Mutational analysis of an antibody Fv against a helix-turn-helix domain protein

The target is a helix-turn-helix domain protein from Cyanobacteriota: MTKKQSKEAESPLKILRERLNLTQEELARQCRIPLRTYVRWETGEATPRPTIPQVKALCRELGVSIEDLPDEFGPMQVSAKDNPRSQSDDV

The starting Fv, which serves as the first reference, is: VH: EVQLVQSGAEVKKPGSSVKVSCKASGGSIININVSWVRQAPGQGLEWMGAIFARRDLTNYAQKFQGRVTITADESTSTAYMELSSLRSEDTAVYYCARLLLLYMALKYWGQGTLVTVSS VL: NFMLTQPHSVSESPGKTVTISCTRSSGSITDSSVQWYQQRPGSAPTTVIYEDSKRLSGVPDRFSGSIDSSSNSASLTISGLKTEDEADYYCQSYNKSTGALIFGGGTKLTVL

Structure prediction before any mutation:
């Protein structure tokens, strides 16, 4: 029996932001990203297309290097290497 | 890549305080999250706390709450851990390490600072 | 906070495989990511595995991490043991509510 991953599918961008006690509005403002655009990046409703200054600001505000900035901003499954069992229902 | 270089070994008397420094190079301390971990001789690793310098947020292990203060100075690119009211059981090597918030994982460790507390 | 329990020591011969367990006392091992650190004598720890099973860049693929929900444990497996693998190994997770990092007690690996 395939075991579902017990960790919720979540936006890695949301995880980082919340651990820093930042609201979506605050982070979007600091990075000069329109709030609605940022929210859609976190939910996966839009493909992220940040400008280079926005990427630099995200790294700075989230305390990550470019190498550690998530490649995907929207919800993703965690720890699902051989996973016949993970769902992709967060699209 | 950020490297973390710590201050040298210290010998302290019981009841005093120690302030260990952790200097970031290859990047600014304000742009990374730093955790402090200690290891008493022959013992395991013990988490003390962390600072998220850009947000000026600290999180301390309950065991050290009230005795530990973790700070950062952007101008010198240095984080500090100060432990007060020292006792002999505080003898340990003190490490700083970069905290990756997404996984709550430690990456890139400083070399360690031996603090010896003896009368 | 929960505890992470590791065997105090393990040993095995060069070329063989060893598995170091890390058992969580309360709550599920899958609630929080598990990391593994290697510490050679006299040195600072280095990161081997993060997010349960991902190797840090530069770590040989003979190191692997896994999760077993049924025993509420994580494991570090080292195949093709080499004498330079002789070290202390620590697992680490965290309390999701407080953000506190929690280390296992450490396992001394001896390569005979």
């Amino acid at each position: 029996m395939t075991k579902k991953q017990s960790k919720e599918a979540e936006s890695p961008l949301k995880i980082l932001r919340e651990r820093l006690n930042l609201t979506q509005e605050e982070l979007a403002r600091q990075c000069r990203i329109p709030l609605r655009t940022y929210v859609r990046w976190e939910t996966g409703e839009a493909t992220p297309r940040p400008t280079i200054p926005q990427v630099k600001a995200l790294c700075r505000e989230l305390g990550v290097s470019i190498e550690d900035l998530p490649d995907e901003f929207g919800p993703m499954q965690v720890s699902a290497k051989d996973n016949p069992r993970s769902q992709s229902d967060d699209v | 890549e950020v490297q973390l270089v710590q201050s040298g070994a210290e010998v302290k008397k019981p009841g005093s305080s120690v302030k260990v420094s952790c200097k970031a190079s290859g990047g600014s301390i304000i742009n990374i999250n730093v955790s402090w971990v200690r290891q008493a001789p022959g013992q395991g690793l013990e988490w003390m706390g962390a600072i998220f310098a850009r947000r000026d947020l600290t999180n301390y292990a309950q065991k050290f709450q009230g005795r530990v203060t973790i700070t950062a100075d952007e101008s010198t690119s240095t984080a500090y851990m100060e432990l007060s009211s020292l006792r002999s059981e505080d003898t340990a090597v003190y490490y700083c390490a970069r905290l990756l918030l997404l996984y709550m994982a430690l990456k890139y460790w400083g070399q360690g600072t031996l603090v010896t507390v003896s009368s | 906070n929960f505890m992470l329990t590791q065997p105090h020591s393990v040993s095995e011969s060069p070329g063989k495989t060893v598995t170091i367990s890390c058992t969580r006392s309360s709550g599920s091992i899958t609630d929080s990511s598990v990391q593994w650190y290697q510490q050679r004598p006299g040195s600072a720890p280095t990161t081997v595995i993060y997010e349960d099973s991902k190797r840090l860049s530069g770590v040989p693929d003979r190191f692997s991490g896994s999760i077993d929900s049924s025993s509420n444990s994580a494991s570090l497996t080292i195949s093709g043991l080499k004498t330079e693998d002789e070290a202390d190994y620590y697992c680490q997770s965290y309390n999701k509510s407080t953000g506190a990092l929690i280390f296992g007690g450490g396992t001394k690996l001896t390569v005979l």

All structures and changes in binding described here are computed predictions, not laboratory measurements. Numbering is sequential along each chain, with H: and L: marking the binder's heavy and light chains and target residues left unprefixed.

1. The CDR-L1 mutant L:S32A is about as likely to bind as the reference, by the model. The serine has no consistent partner on the target, and the alanine, in a shifted pose, only grazes K81 and D82. The hydroxyl appears dispensable, but removing it brings no advantage and the reference is kept.

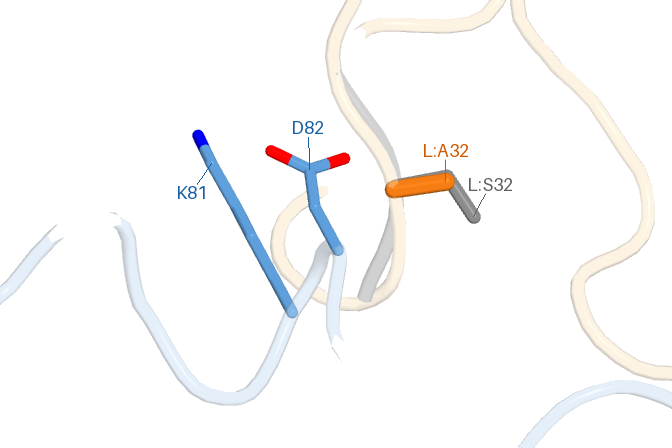
L:S32A with target K81 and D82, the old binder overlaid on the new pose, showing the old side chain in gray, the new one in orange and target residues in blue. The close-ups each come from a single predicted structure, whose polar contacts are dashed; the description keeps to bonds found in a majority of the models.

2. H:I32V, in CDR-H1, leaves the predicted likelihood of binding essentially unchanged. The isoleucine just reaches G63 in a target loop, and valine, one carbon smaller, makes no lasting contact. So marginal an interaction seems to contribute little, and the mutation is not retained.

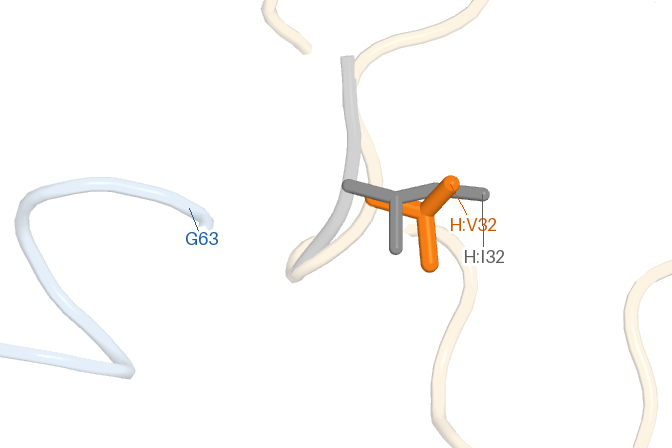
H:I32V, shown with target G63.

3. Combining H:Y103K in CDR-H3 with L:Y94R in CDR-L3 makes the Fv less likely to bind, by the model. In the reference, L:Y94 lies against R19 and hydrogen bonds to it, while H:Y103 brushes the same residue. In the mutant the pose moves: L:R94 bonds to the backbone of D82 and H:K103 skims D68. H:M104 and L:S33 also engage D82 and H:N31 meets R60, but H:L57 leaves L20 and H:K107 loses its salt bridge to D68. Placing positive charges near the positive R19 is a plausible cause, although the effects of the two mutations cannot be separated. Both are discarded.

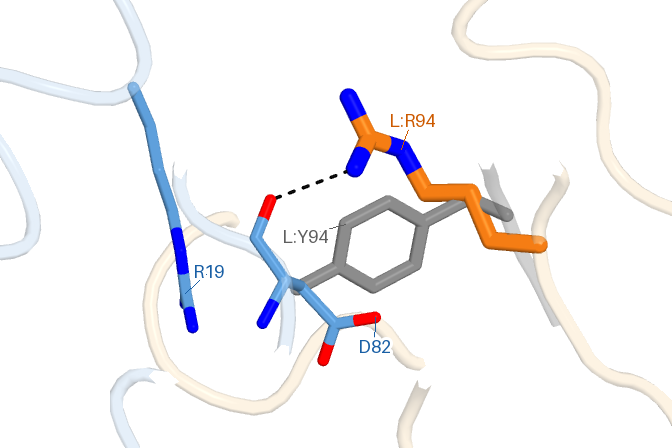
L:Y94R, shown with target R19 and D82.

4. The model finds L:E51Q, in CDR-L2, neither more nor less likely to bind. The glutamate has only a glancing contact with S79, and the similarly sized but neutral glutamine has no stable one. The charge at this peripheral position appears unimportant, and the reference stands.

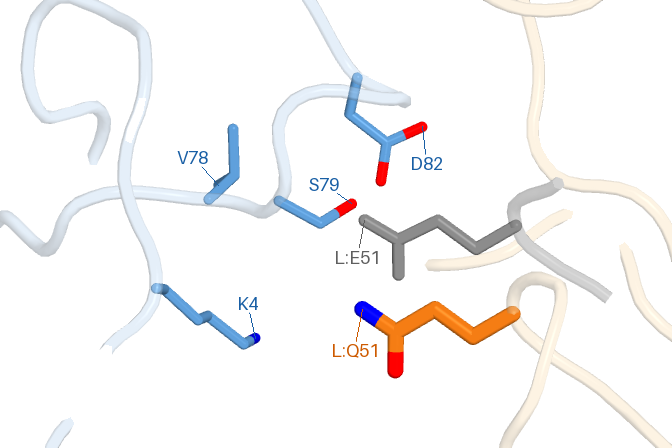
L:E51Q, shown with target K4, V78, S79 and D82.

5. With H:L102T, in CDR-H3, binding is predicted to be less likely. The leucine rests on a hydrophobic helical patch formed by P12, I15 and L16, while its backbone hydrogen bonds to R19. Threonine keeps that bond and, in an altered pose, adds one to the backbone of D68, but it gives up the patch. The polar contact apparently fails to compensate for the lost nonpolar packing, so leucine stays.

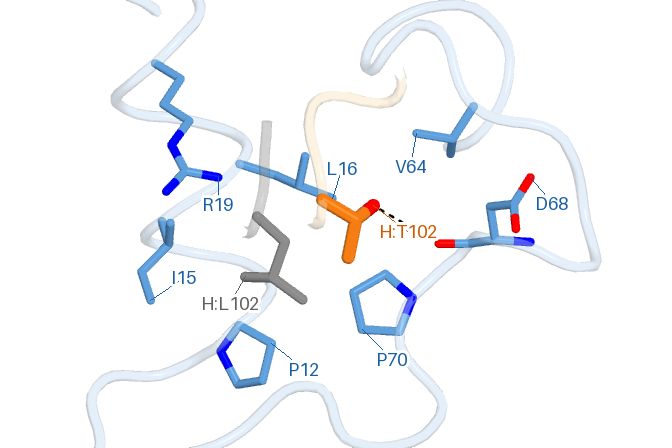
H:L102T among target P12, I15, L16, R19, V64, D68 and P70.

6. H:L102G, at the same position, is far less likely to bind, by the model. Glycine removes the whole side chain that covers P12, I15 and L16, and may also make the loop more flexible. The mutant cannot be placed reliably on the target, so its contacts are unknown, but the result suggests that this side chain anchors the interface. The mutation is rejected.

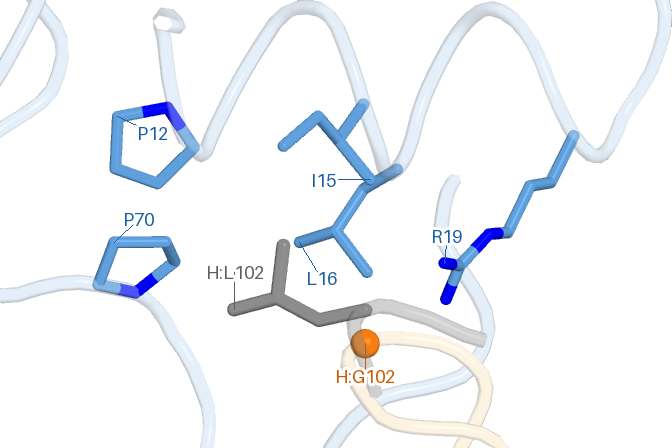
The site of H:L102G, with target P12, I15, L16, R19 and P70.

7. The pair H:R55N, in CDR-H2, and H:L100Y, in CDR-H3, lowers the modelled likelihood of binding. The long arginine lies along L20 and L22, hydrogen bonds to the backbone of L20 and N21, and forms a salt bridge with E26. Asparagine retains only the packing against L20. The pose changes, and H:Y100 presses against D68, which the leucine scarcely reached. The loss of the arginine's contacts may outweigh this gain, but neither mutation is tested alone, and neither is kept.

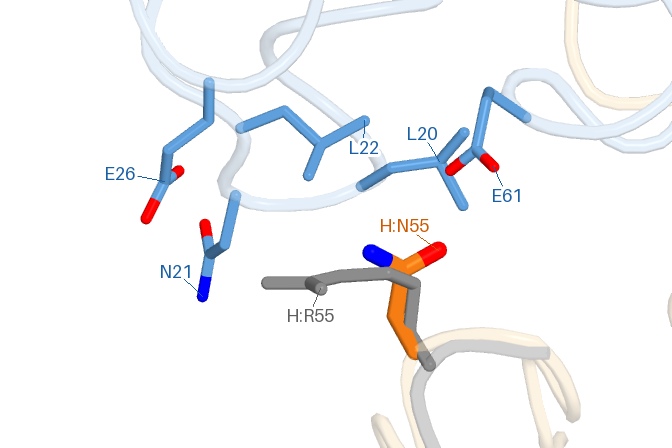
H:R55N, shown with target L20, N21, L22, E26 and E61.

8. L:D31N, in CDR-L1, makes no appreciable difference to predicted binding. The aspartate has no regular contact, whereas the asparagine hydrogen bonds to D89 near the target's C-terminus. An amide suits an acidic neighbour better than a carboxylate does, but a bond to a possibly mobile chain end may be worth little. The reference is unchanged.

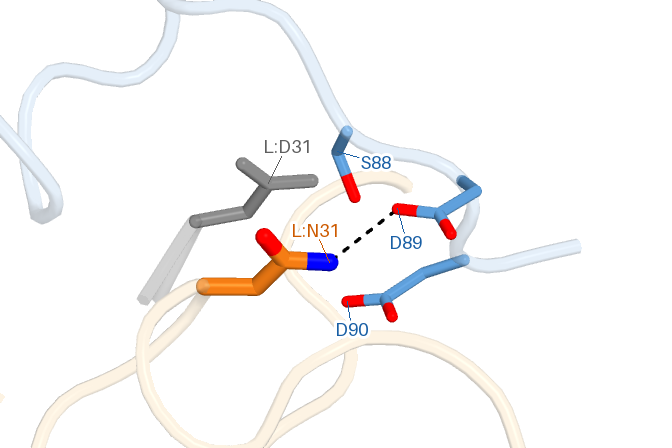
L:D31N, shown with target S88, D89 and D90.

9. The CDR-H3 mutant H:L102N is less likely to bind, according to the model. Asparagine preserves the backbone bond to R19 and the contact with L16, and it bonds to the backbone of D68, but it no longer covers P12 or I15. Because it is close to leucine in size, the outcome suggests that this site needs nonpolar character as well as bulk. Leucine is again retained.

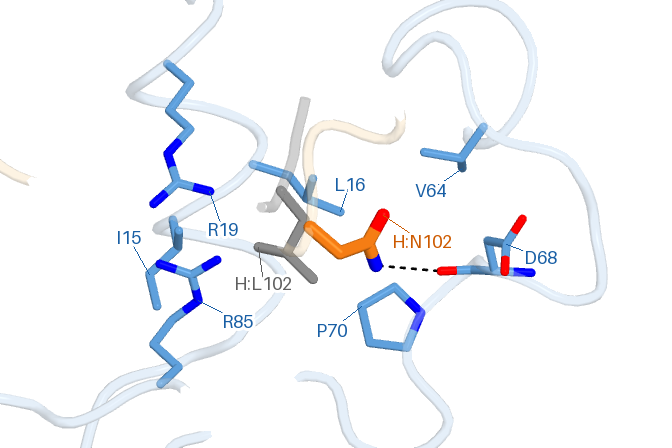
H:L102N among target I15, L16, R19, V64, D68, P70 and R85.

10. For H:L57F, in CDR-H2, the predicted chance of binding is about that of the reference. The ring sits against L20 as the leucine does, so either hydrophobic side chain seems to serve. Elsewhere, H:R55 gains a salt bridge to E61 and H:K107 loses its bridge to D68. The mutation is not carried forward.

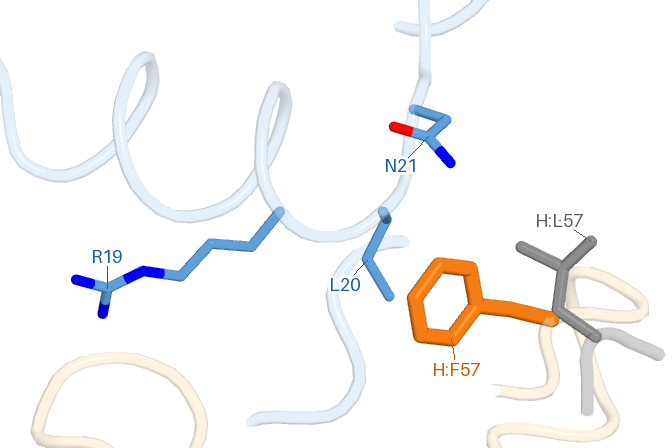
H:L57F, shown with target R19, L20 and N21.

11. Together, L:D52N in CDR-L2 and L:G99T in CDR-L3 make the Fv more likely to bind, by the model. L:D52 makes a faint contact with S79 that the asparagine does not maintain. L:G99 has no persistent contact, whereas the threonine leans against R19, a residue already held by CDR-H3. Added packing around this arginine is a reasonable explanation, but the gain can be assigned only to the pair. This mutant becomes the reference.

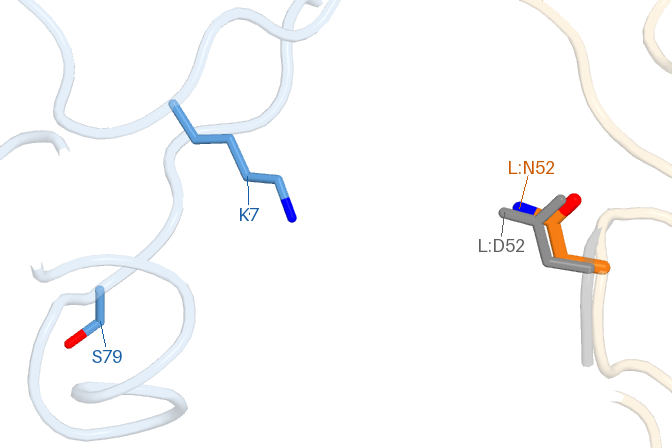
L:D52N, shown with target K7 and S79.

12. Against the new reference, H:N31D in CDR-H1 is predicted to be about equally likely to bind. The asparagine lightly touches R60, G63 and V64, and the aspartate remains at the fringe of R60 and G63. Although an acid could in principle pair with R60, no salt bridge appears. The mutation is set aside.

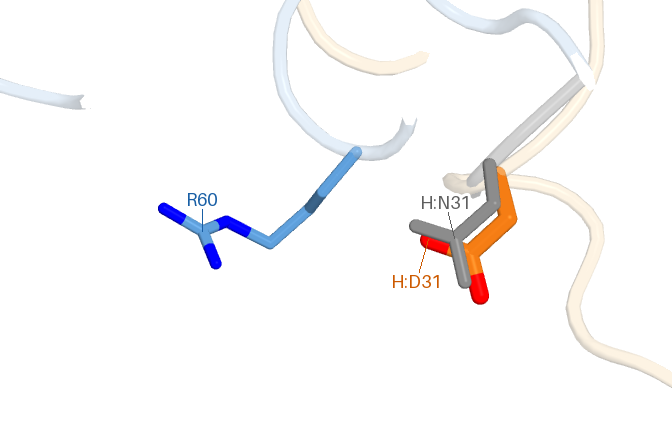
H:N31D, shown with target R60.

13. The CDR-L2 reversion L:N52D, combined with L:Y94E in CDR-L3, leaves the modelled likelihood of binding about level. Neither residue at light-chain position 52 holds the target. The glutamate replaces the tyrosine's hydrogen bond and packing at R19 with a salt bridge, which may be a roughly even exchange. As the pose adjusts, H:R55 gains contact with L20 and H:L102 loses contact with P70. The reference keeps L:N52 and L:Y94.

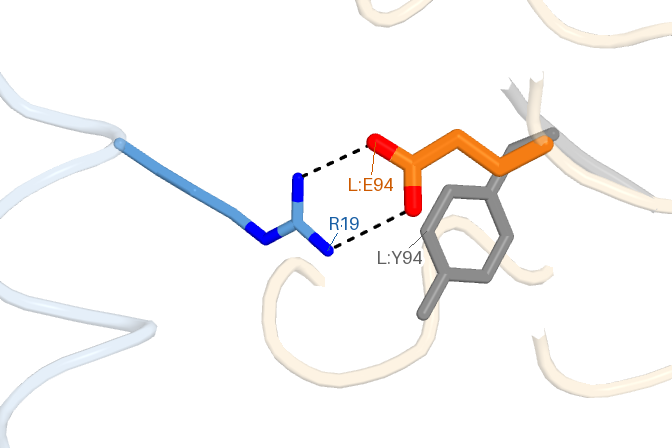
L:Y94E with target R19, the old binder overlaid on the new pose.

14. A mutant carrying H:L57I in CDR-H2 and H:L102F in CDR-H3 is no more or less likely to bind, by the model. Isoleucine still meets L20. Phenylalanine covers P12, I15, L16 and P70, as leucine does in the reference, and keeps the backbone bond to R19. Elsewhere, H:N33 bonds to the backbone of G63 and H:Y103 settles against D68, while H:K107 loses its salt bridge. Unlike the polar substitutions at H:L102, a large hydrophobic one thus appears to be tolerated. Neither mutation is adopted.

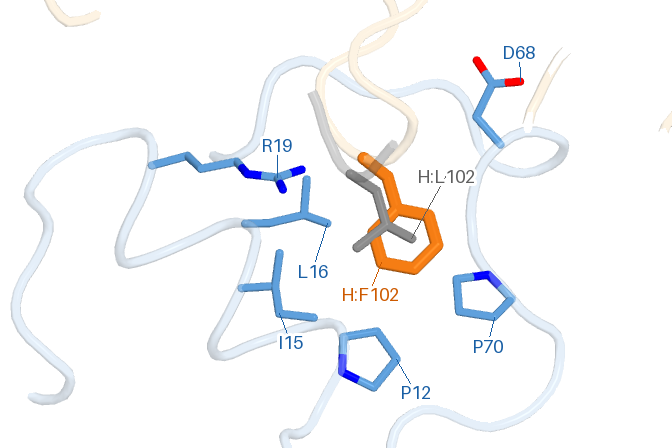
H:L102F among target P12, I15, L16, R19, D68 and P70.

15. When H:N31D in CDR-H1 is paired with H:L101Y in CDR-H3, the model finds binding far less likely. H:D31 again only grazes R60 and G63, and the tyrosine keeps the leucine's contacts with L16, R19 and L20, including the backbone bond. The losses lie in CDR-H2, where H:R54 gives up its bond to the R60 backbone and its packing against E61, and H:R55 its salt bridge to E26. Since H:N31D alone is neutral, the tyrosine is implicated, by itself or in combination. Its larger ring may disturb the seating of the neighbouring loop, though the contacts explain so large a drop only in part. Both mutations are dropped.

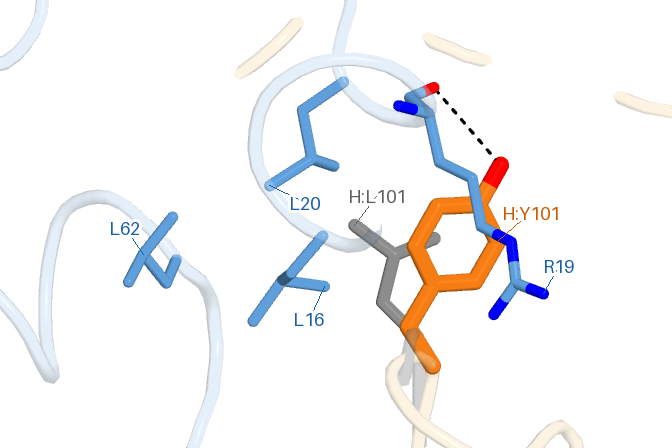
H:L101Y, shown with target L16, R19, L20 and L62.

16. H:N33H, in CDR-H1, is more likely to bind than the reference, by the model. The asparagine makes only slight contact with L20. Histidine instead hydrogen bonds to the backbone of L62 and lies against G63, where a target helix gives way to a loop. Glycine leaves the main chain accessible, which probably suits a flat ring able to form hydrogen bonds. The pose moves, and the gain comes despite the loss of the salt bridges from H:R55 to E26 and H:K107 to D68, and of the packing of H:L100 against D68. This mutant becomes the reference.

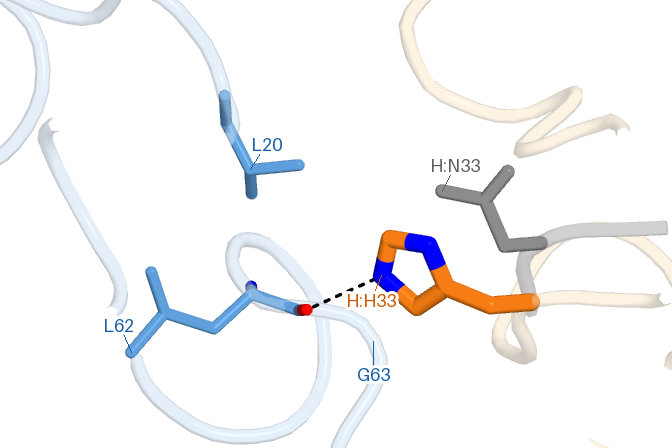
H:N33H, shown with target L20, L62 and G63.

17. L:N52I in CDR-L2 with L:Y94N in CDR-L3 has little effect on the predicted likelihood of binding. L:I52, like the asparagine it replaces, finds no stable partner. In a shifted pose, L:N94 hardly reaches R19 and lacks the tyrosine's hydrogen bond, which suggests that this bond is dispensable in this background. The reference is retained.

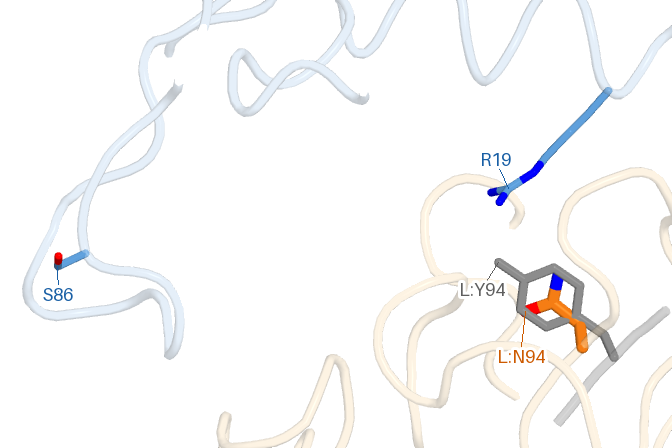
L:Y94N, shown with target R19 and S86.

The best design of the series is mutant 16, which carries H:N33H, L:D52N and L:G99T. By the model, it is far more likely to bind than the starting Fv, and its interface is predicted with confidence. Its sequence is: VH: EVQLVQSGAEVKKPGSSVKVSCKASGGSIINIHVSWVRQAPGQGLEWMGAIFARRDLTNYAQKFQGRVTITADESTSTAYMELSSLRSEDTAVYYCARLLLLYMALKYWGQGTLVTVSS VL: NFMLTQPHSVSESPGKTVTISCTRSSGSITDSSVQWYQQRPGSAPTTVIYENSKRLSGVPDRFSGSIDSSSNSASLTISGLKTEDEADYYCQSYNKSTTALIFGGGTKLTVL

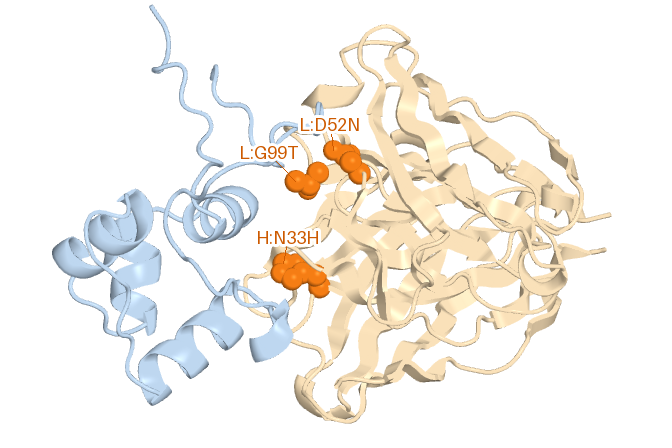
The whole final complex, with the target in pale blue, the binder in pale orange and the side chains that differ from the start as orange spheres.

The predictions favor a binder that covers the target's hydrophobic helical surface with CDR-H3. H:L102 lies over P12, I15, L16 and P70 and calls for a large nonpolar side chain, either leucine or phenylalanine. H:L101 spans L16, R19 and L20, where leucine appears preferable to tyrosine. The backbones of both residues hydrogen bond to R19, which is further flanked by H:M104 and L:Y94. The pair L:N52 and L:T99 is also favored, although neither is a prominent contact in the final pose.

Along R60 to G63, the predictions favor histidine at heavy-chain position 33 against the target backbone, alongside the aromatic packing of H:F52 and the salt bridge from H:R54 to E61. H:L57 meets L20 and accepts other hydrophobic residues. H:R55, beside L22, is best left long on the evidence of one double mutant, although its salt bridge to E26 appears expendable, as does that from H:K107 to D68. Conservative changes at the periphery offer little. The changes to avoid are glycine or small polar residues in place of H:L102 and, with less certainty because they occur in double mutants, tyrosine in place of H:L101 and added positive charge around R19.